Designing a minibinder against a MarR family regulator

We start with a helical minibinder of 94 residues that the calculation cannot place on its target with any certainty. That target is a DNA-binding transcriptional regulator of the MarR family from Bacillaceae, and the sequence used may be just one domain of it.

The target sequence is: MTHNHTELFFLLKQVDLQLTQLFDDKLNISLTRYEIMRLLDHKKAVTQTYLQRKLMINQAAITRHVKVLEEKDLLTRMRNPDNNREVLVTVTPEGQALLSQCELSKATMMQQLFDNYTGEDIDFVIDFLTTLKRSSRQMLDQEEE

The starting design is: GLEEAEKLIELVKKANLSKEDKEDLTASLKFVASFLKKIDPNDPKYKEAKKLVEKAYKKSKGKKHLDVEFLEDVIANAASILVEAAKEEASSSQ

This is the structural model for those sequences.
Amino acid sequence: MTHNHTELFFLLKQVDLQLTQLFDDKLNISLTRYEIMRLLDHKKAVTQTYLQRKLMINQAAITRHVKVLEEKDLLTRMRNPDNNREVLVTVTPEGQALLSQCELSKATMMQQLFDNYTGEDIDFVIDFLTTLKRSSRQMLDQEEE
Amino acid sequence: GLEEAEKLIELVKKANLSKEDKEDLTASLKFVASFLKKIDPNDPKYKEAKKLVEKAYKKSKGKKHLDVEFLEDVIANAASILVEAAKEEASSSQ
Repeated sequence: MTHNHTELFFLLKQVDLQLTQLFDDKLNISLTRYEIMRLLDHKKAVTQTYLQRKLMINQAAITRHVKVLEEKDLLTRMRNPDNNREVLVTVTPEGQALLSQCELSKATMMQQLFDNYTGEDIDFVIDFLTTLKRSSRQMLDQEEE
Repeated sequence: GLEEAEKLIELVKKANLSKEDKEDLTASLKFVASFLKKIDPNDPKYKEAKKLVEKAYKKSKGKKHLDVEFLEDVIANAASILVEAAKEEASSSQ
């Protein structure tokens, strides 16, 4: 039975890597950067710490993603003048336009990926992954004692 | 202006909100307050941001429940305006 759990861990890692590359290939933006842009479109401005918590990635990774998006003029950054460690991120009109363009391509990609699955199938996988995420976080929190 | 932003921070801290919402709203409001101290009060962008902050405070004071989505939207708009003004003033001073 333990070999099934190990296979599951490796499969989750492989799927994550392949979906990230597929998203990048089809939409010309990484899944993580797309999620950053979606959050900004809804909230207009957020801190980098907010993005770090929401996306569950470390500070170095979020800084790298935000810098790439800024270089493409899709968002802007500004440091809090009273606290240099706080960085505010805002979406640009160019960033909003990119998101609108991406929605059609995203819909096509999602249909191609999930055409063979029912909504019930997808709901089950979401529940499974949500439970695993909660359980693993709980175990990690216990180790910080 | 600045006073209303500081009063909003206190309202958010005392509100019945999640820890996450309190932290996010407070950080954004502190950002706005910091720029309101820095930007020329005669700048049209300062005046526009000041009106947004005053509107948010007026709608929120005395309320039983804070409208988080409204506050997030208004604070983000004010922050964006003030960031733009700060960039313009930095360029002009060089």

Every structure and binding effect here is predicted, and none has been measured. Each round changes the best design so far, which we call the template, and is judged against it. The changes are always in the binder.

Round 1 makes the change K38R in the binder's second helix, and predicted affinity rises. The binder now takes up a definite position, with its new arginine lying against target P81 and forming a salt bridge with target D82, both in a loop. Lysine carries the same charge, so the benefit may come from arginine's broad, flat end, which can pair with a carboxylate while resting on a proline ring. This design becomes the template.

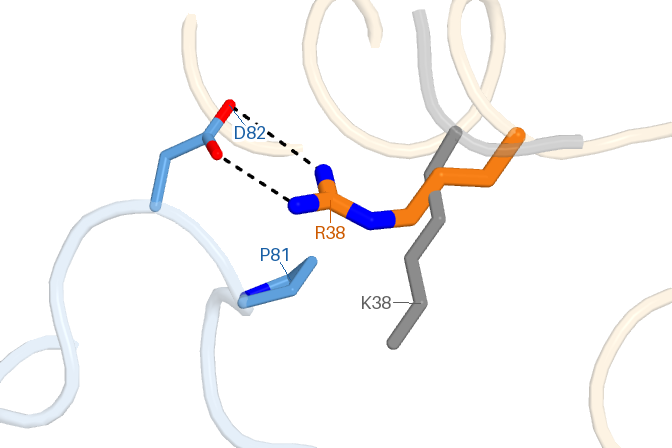
K38R is shown beside target P81 and D82, with the old side chain in gray, the new one in orange and the target's residues in blue. These views use one predicted model apiece and draw its polar contacts as dashes; a bond that most other predictions lack is treated as absent in the text.

Round 2 tries F31K on the same helix, and the result is a large predicted loss. In the template, the phenylalanine nestles against target M78, R79, N80 and L88. With lysine there, the binder no longer has a reliable placement. A flexible, charged chain is probably a poor substitute for a ring that covers methionine and leucine. We keep F31.

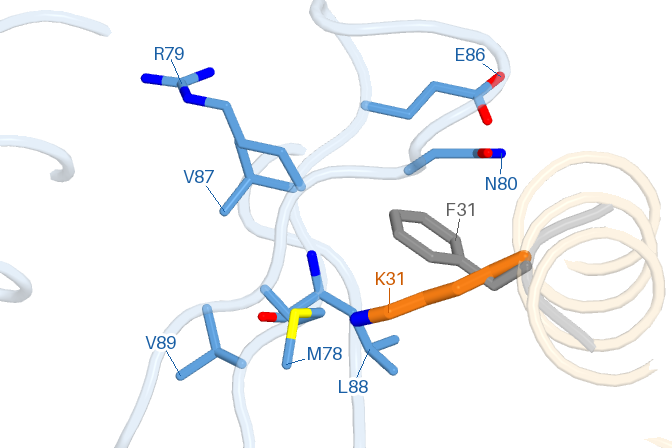
F31K is laid onto the earlier design's pose, among target residues including M78, R79, N80 and L88.

In round 3, E72W in the fourth helix is disfavored by the calculation. The glutamate forms a salt bridge with target K43, whereas the tryptophan variant cannot be positioned with confidence. Giving up the charge pair is a likely cost, and the bulky ring may add to it. The template stays as it is.

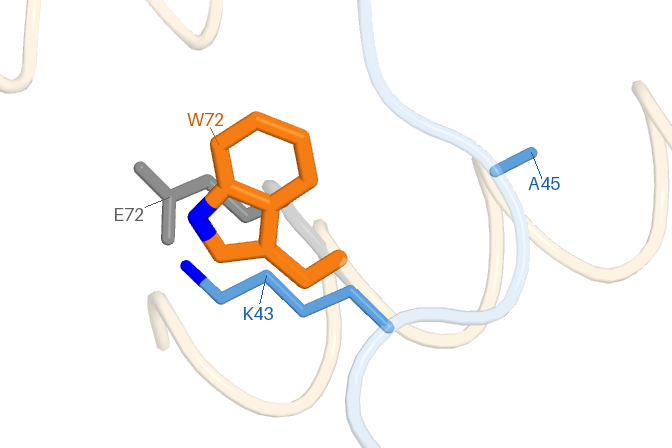
E72W is shown with target K43 and A45.

Round 4 brings A76Y+A79Y, also in the fourth helix, and predicted affinity falls. Binder A76 only grazes target K43 and A45, and binder A79 just reaches target L88. With both tyrosines in, the binding arrangement becomes uncertain. There may be too little room for the rings, though we cannot say which is responsible. Neither is kept.

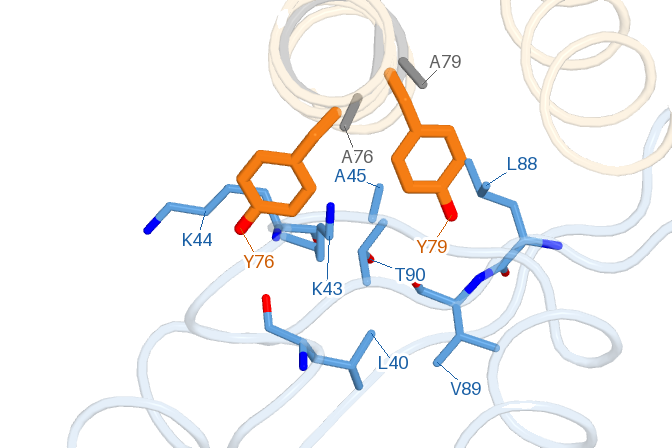
A76Y+A79Y is laid onto the earlier design's pose, near target K43, K44, A45, L88 and T90.

With S34E in round 5, predicted affinity falls sharply. This serine in the second helix hydrogen bonds to target N80 and D82 and fits closely against P81 and D82 in that loop. The glutamate variant finds no dependable position. Glutamate is longer and would bring a negative charge up to the target's aspartate, so both size and charge plausibly count against it. The serine stays.

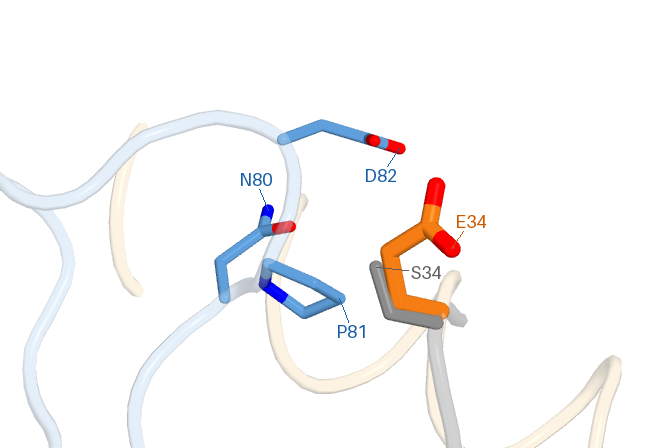
S34E is shown with target N80, P81 and D82.

Round 6 combines A76G+S80Y, for a predicted gain. Binder position 76 remains in only glancing contact around target K43 and A45. At position 80, a serine that hardly reaches target K44 and A45 gives way to a tyrosine resting against target K44 and T90. A ring can cover the hydrocarbon parts of lysine and threonine, which is a tempting explanation, but the glycine arrives with it and may contribute. Both go into the template.

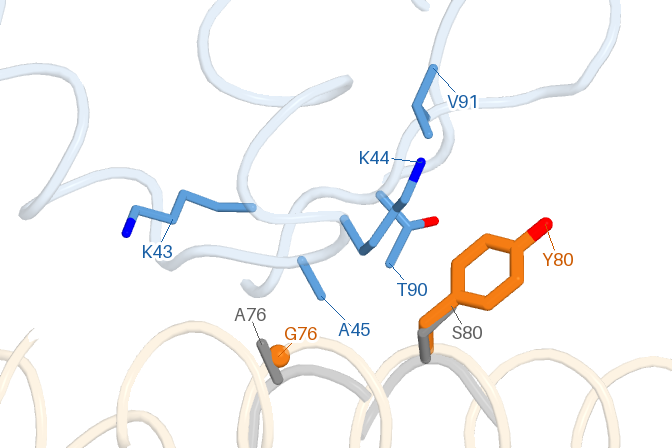
A76G+S80Y is shown with target K43, K44, A45, T90 and V91.

Round 7 makes E20G+S28M in the second helix, and the calculation favors the pair. Binder position 20 only brushes target R53, before and after. The serine at 28 makes faint contact with target T47, while the methionine reaches target V46 and L88. Added nonpolar contact on these strands could account for the result, although neither change is tested alone. We carry both forward.

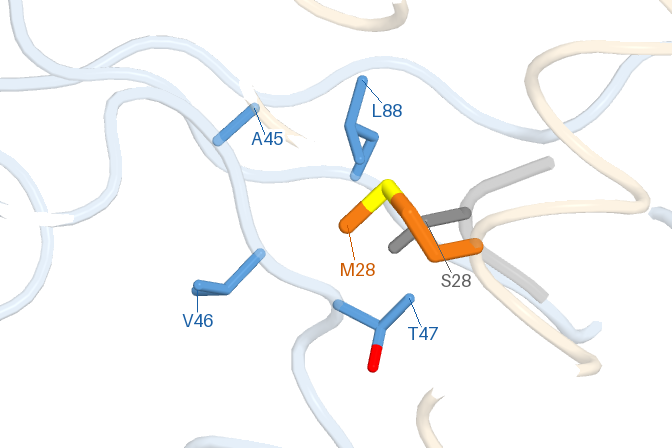
S28M is shown with target A45, V46, T47 and L88.

In round 8 the change is A79L, and predicted affinity rises. By now the alanine sits against target L88, and leucine keeps that partner while offering more nonpolar surface. The surroundings adjust too: binder V83 gains contact with target T90, binder M28 draws away from target V46 and L88, and binder F35 leaves target P81. A snugger fit between the leucines may outweigh those losses. L79 joins the template.

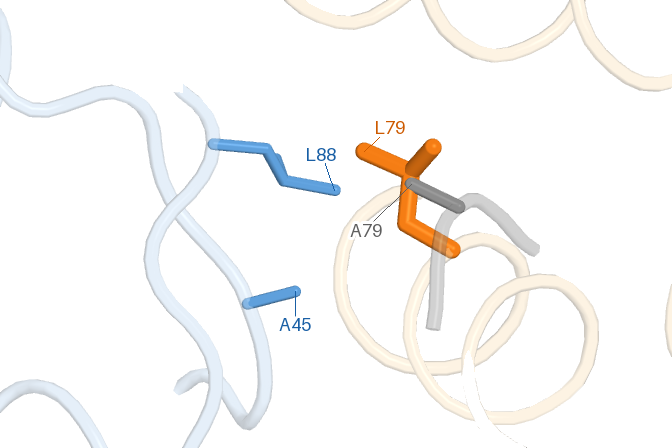
A79L is shown with target A45 and L88.

Round 9, F31Q+E69M, gives a predicted loss. Binder F31 lies in a cradle made by target M78, R79, N80, E86, V87 and L88. Glutamine retains only L88 from that set, and instead touches target N83 and hydrogen bonds to its backbone. Binder F35 gains contact with target N80, but binder S34 loses its hold on target P81 and D82, and binder K37 loses its salt bridge to that aspartate. Position 69 of the binder only skims target K43 either way. The missing ring seems the likelier cause, and both changes are dropped.

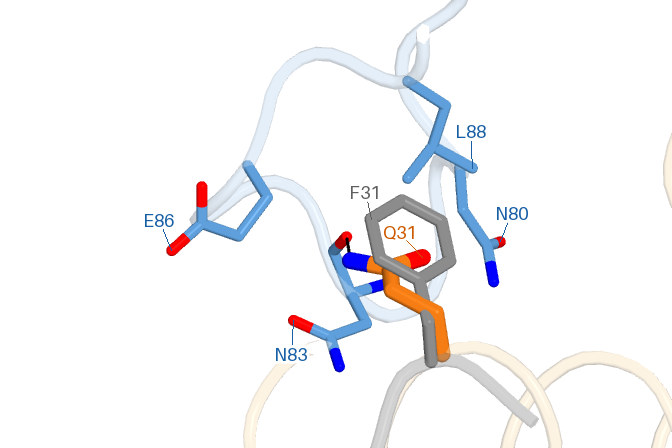
F31Q is shown with the old binder laid onto the new pose, beside target N80, N83, E86 and L88.

Round 10 tries D24E+F31Y, which the calculation strongly disfavors. Binder D24 lies against target Y50 and R53 and forms a salt bridge with the arginine. The longer glutamate stays by the tyrosine but trades the bridge for hydrogen bonds to target T47. The new tyrosine at 31 hydrogen bonds to the backbone of target M78 and R79, yet loses target E86 and V87. Elsewhere, binder L79 picks up target A45, while binder E23 parts from target R53 and binder E72 from target Y50. These conservative changes seem to shift the interface at a cost that new hydrogen bonds do not repay. We keep neither.

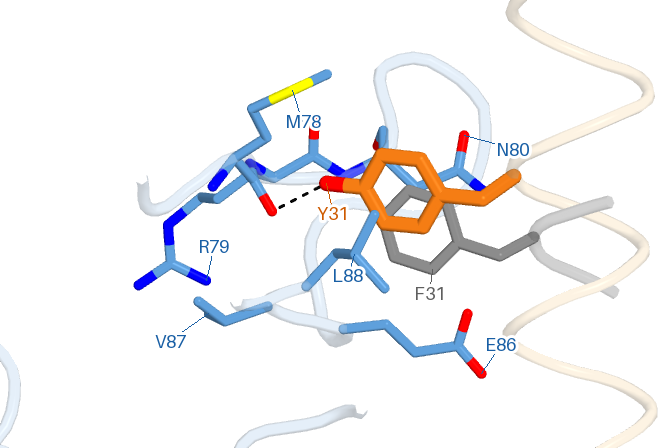
F31Y is shown with target M78, R79, N80, E86, V87 and L88.

In round 11, D24Y+F31K brings a large predicted loss. The aspartate that pairs with target R53 and the ring that covers the patch around target L88 are both gone, and no trustworthy placement remains. F31K was damaging alone in an earlier template, so it may be explanation enough, and we learn little about tyrosine at 24. The template is unchanged.

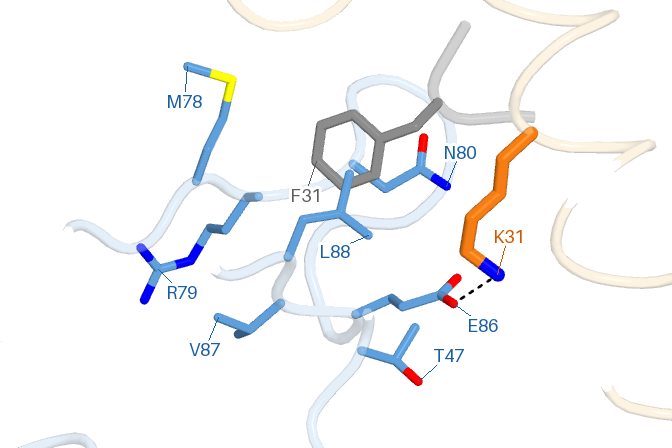
F31K is shown among target residues including T47, M78, R79, N80 and L88.

Round 12 pairs M28Y+V83N, and predicted affinity falls steeply. The methionine only lightly touches target A45, V46 and T47, whereas tyrosine presses against target V46, T47 and Y50. At binder position 83, valine contacts target M78 and T90, and asparagine contacts target M78 and L88. The backbone of binder G20 gains a hydrogen bond to target R53, but binder E72 loses its bond to target Y50. A polar amide among greasy side chains could be costly, as could disturbing the target's tyrosine. Both changes are set aside.

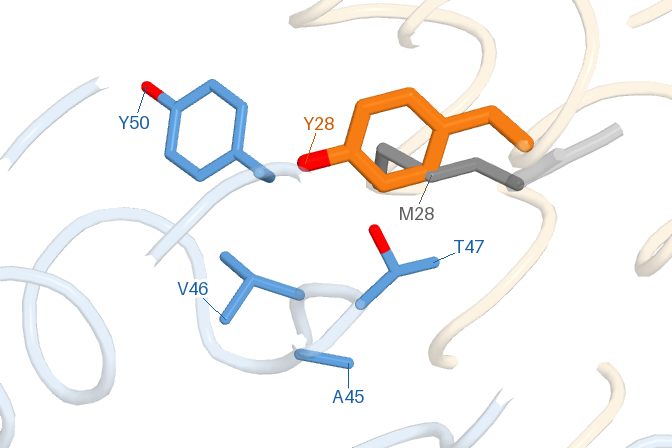
M28Y is shown with target A45, V46, T47 and Y50.

Round 13 makes L79F, and the predicted loss is large. Leucine rests on target L88, while phenylalanine spreads over target A45, M78 and T90 as well. Binder D24 gains a hydrogen bond to target T47, but binder E72 comes away from target Y50, and binder V83 from target T90. The ring may act as a wedge, touching more locally while spoiling the fit elsewhere. Leucine stays.

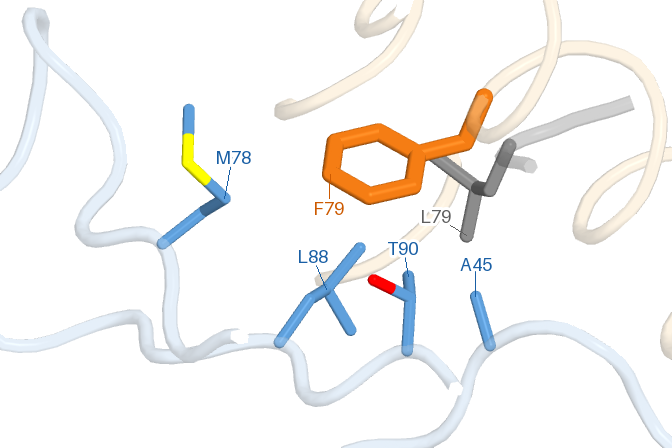
L79F is shown with target A45, M78, L88 and T90.

For M28F+E72A in round 14, predicted affinity falls. Phenylalanine at 28 settles against target V46, T47 and Y50, much as tyrosine did. Alanine at 72 still touches target K43, but lacks the glutamate's salt bridge to it, along with the hydrogen bond and packing against target Y50. Losing those interactions is a plausible cause, in line with round 3, though the ring at 28 may share the blame. Neither change is carried forward.

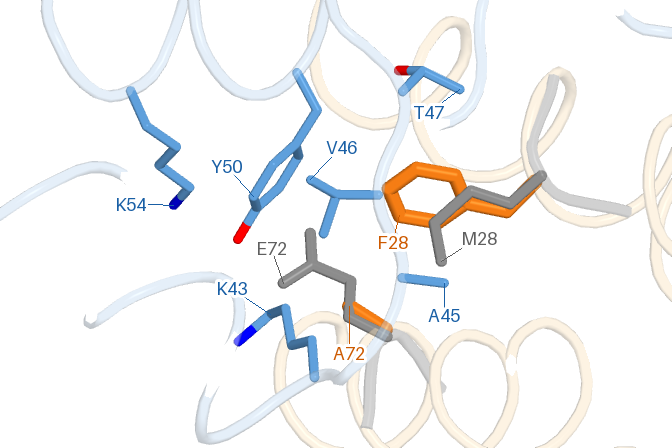
M28F+E72A is shown with target residues including K43, V46, T47 and Y50.

Round 15 tries K87N in the fourth helix, and predicted affinity is essentially unchanged. The lysine touches and hydrogen bonds to target T76, while asparagine merely grazes target M78. Binder Y80 meanwhile gains contact with target T90. Either these effects offset each other or that hydrogen bond is worth little. The template keeps its lysine.

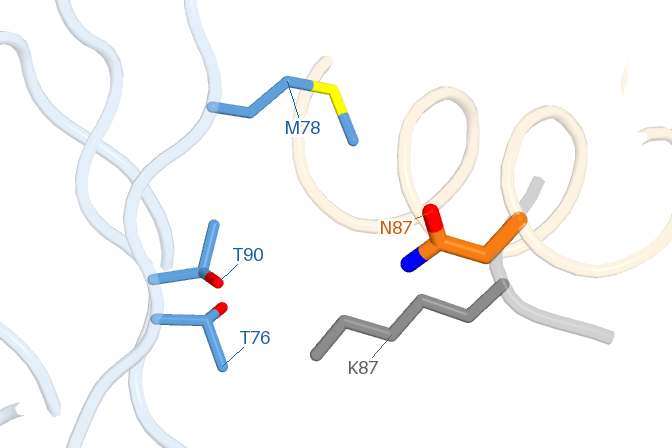
K87N is shown with target T76, M78 and T90.

In round 16, L66P+A86Y is favored by the calculation. Binder position 66 lies in a loop and has no lasting contact with the target in either form. Alanine at 86 has none either, but tyrosine reaches target M78, and aromatic rings pair well with methionine. Binder K87 also settles on that methionine, giving up its hydrogen bond to target T76. Binder D21 replaces E23 as a partner for target R53, binder M28 regains target V46, and binder V83 leaves target T90. The new ring may be the cause, but proline could help by stiffening the loop. Both enter the template.

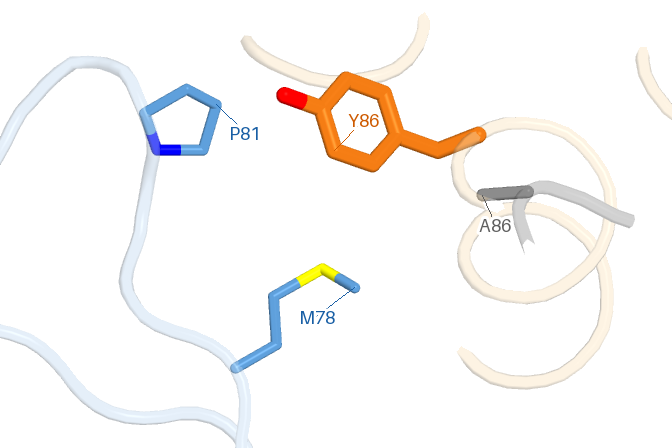
A86Y is shown with target M78 and P81.

Round 17 makes F70D in the fourth helix, and predicted affinity holds about level. Neither side chain keeps up any contact with the target, which probably explains why so drastic a change in chemistry matters so little. The template retains F70.

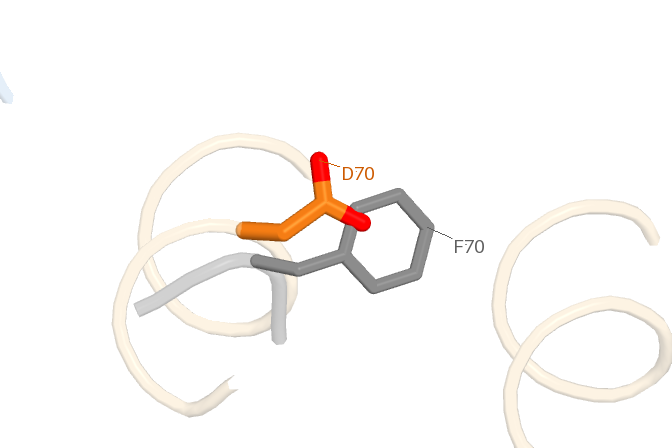
F70D is shown with no target residue close enough to be drawn.

The best design overall is therefore the one from round 16, carrying E20G+S28M+K38R+L66P+A76G+A79L+S80Y+A86Y. It shows a large predicted gain over the start, and its interface, built from the second and fourth helices, is modelled with confidence.

Its sequence is: GLEEAEKLIELVKKANLSKGDKEDLTAMLKFVASFLKRIDPNDPKYKEAKKLVEKAYKKSKGKKHPDVEFLEDVIGNALYILVEAYKEEASSSQ

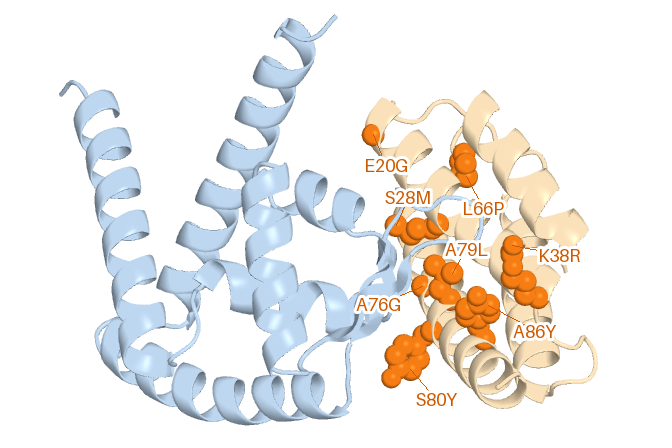
The whole final complex is shown with the target in pale blue, the binder in pale orange and the side chains that differ from the start as orange spheres.

So what does this target want from a binder? On the binder's second helix, the predictions favor phenylalanine at 31, set against target T47, R79, N80, E86, V87 and L88, with binder F35 alongside on target M78 and L88. At the target loop from N80 to D82, they favor a small hydrogen-bonding serine at binder position 34 and arginine at 38, with binder K37 also pairing with the aspartate.

On the fourth helix, they favor a medium-sized nonpolar side chain at 79, where leucine against target L88 does better than alanine or phenylalanine. Tyrosine at 80 covers target K44, T90 and V91, and tyrosine at 86 covers target M78. Each of these, like methionine at 28 on the second helix, is favored only as part of a pair of changes. Around this core, acidic groups meet the target's basic ones: binder D21 and D24 face target R53, and binder E69, E72 and D73 face target K43, with binder E72 also bonding to target Y50.

The predictions argue against lysine at binder position 31, glutamate at 34, tryptophan at 72 and phenylalanine at 79. Less directly, because the evidence comes from paired changes, they also disfavor glutamine or tyrosine at 31, aromatic rings at 28 or 76, replacement of D24, alanine at 72 and asparagine at 83. Throughout, they tend to favor added packing when the ring at 31 and the polar contacts to target K43, Y50, R53 and D82 are preserved.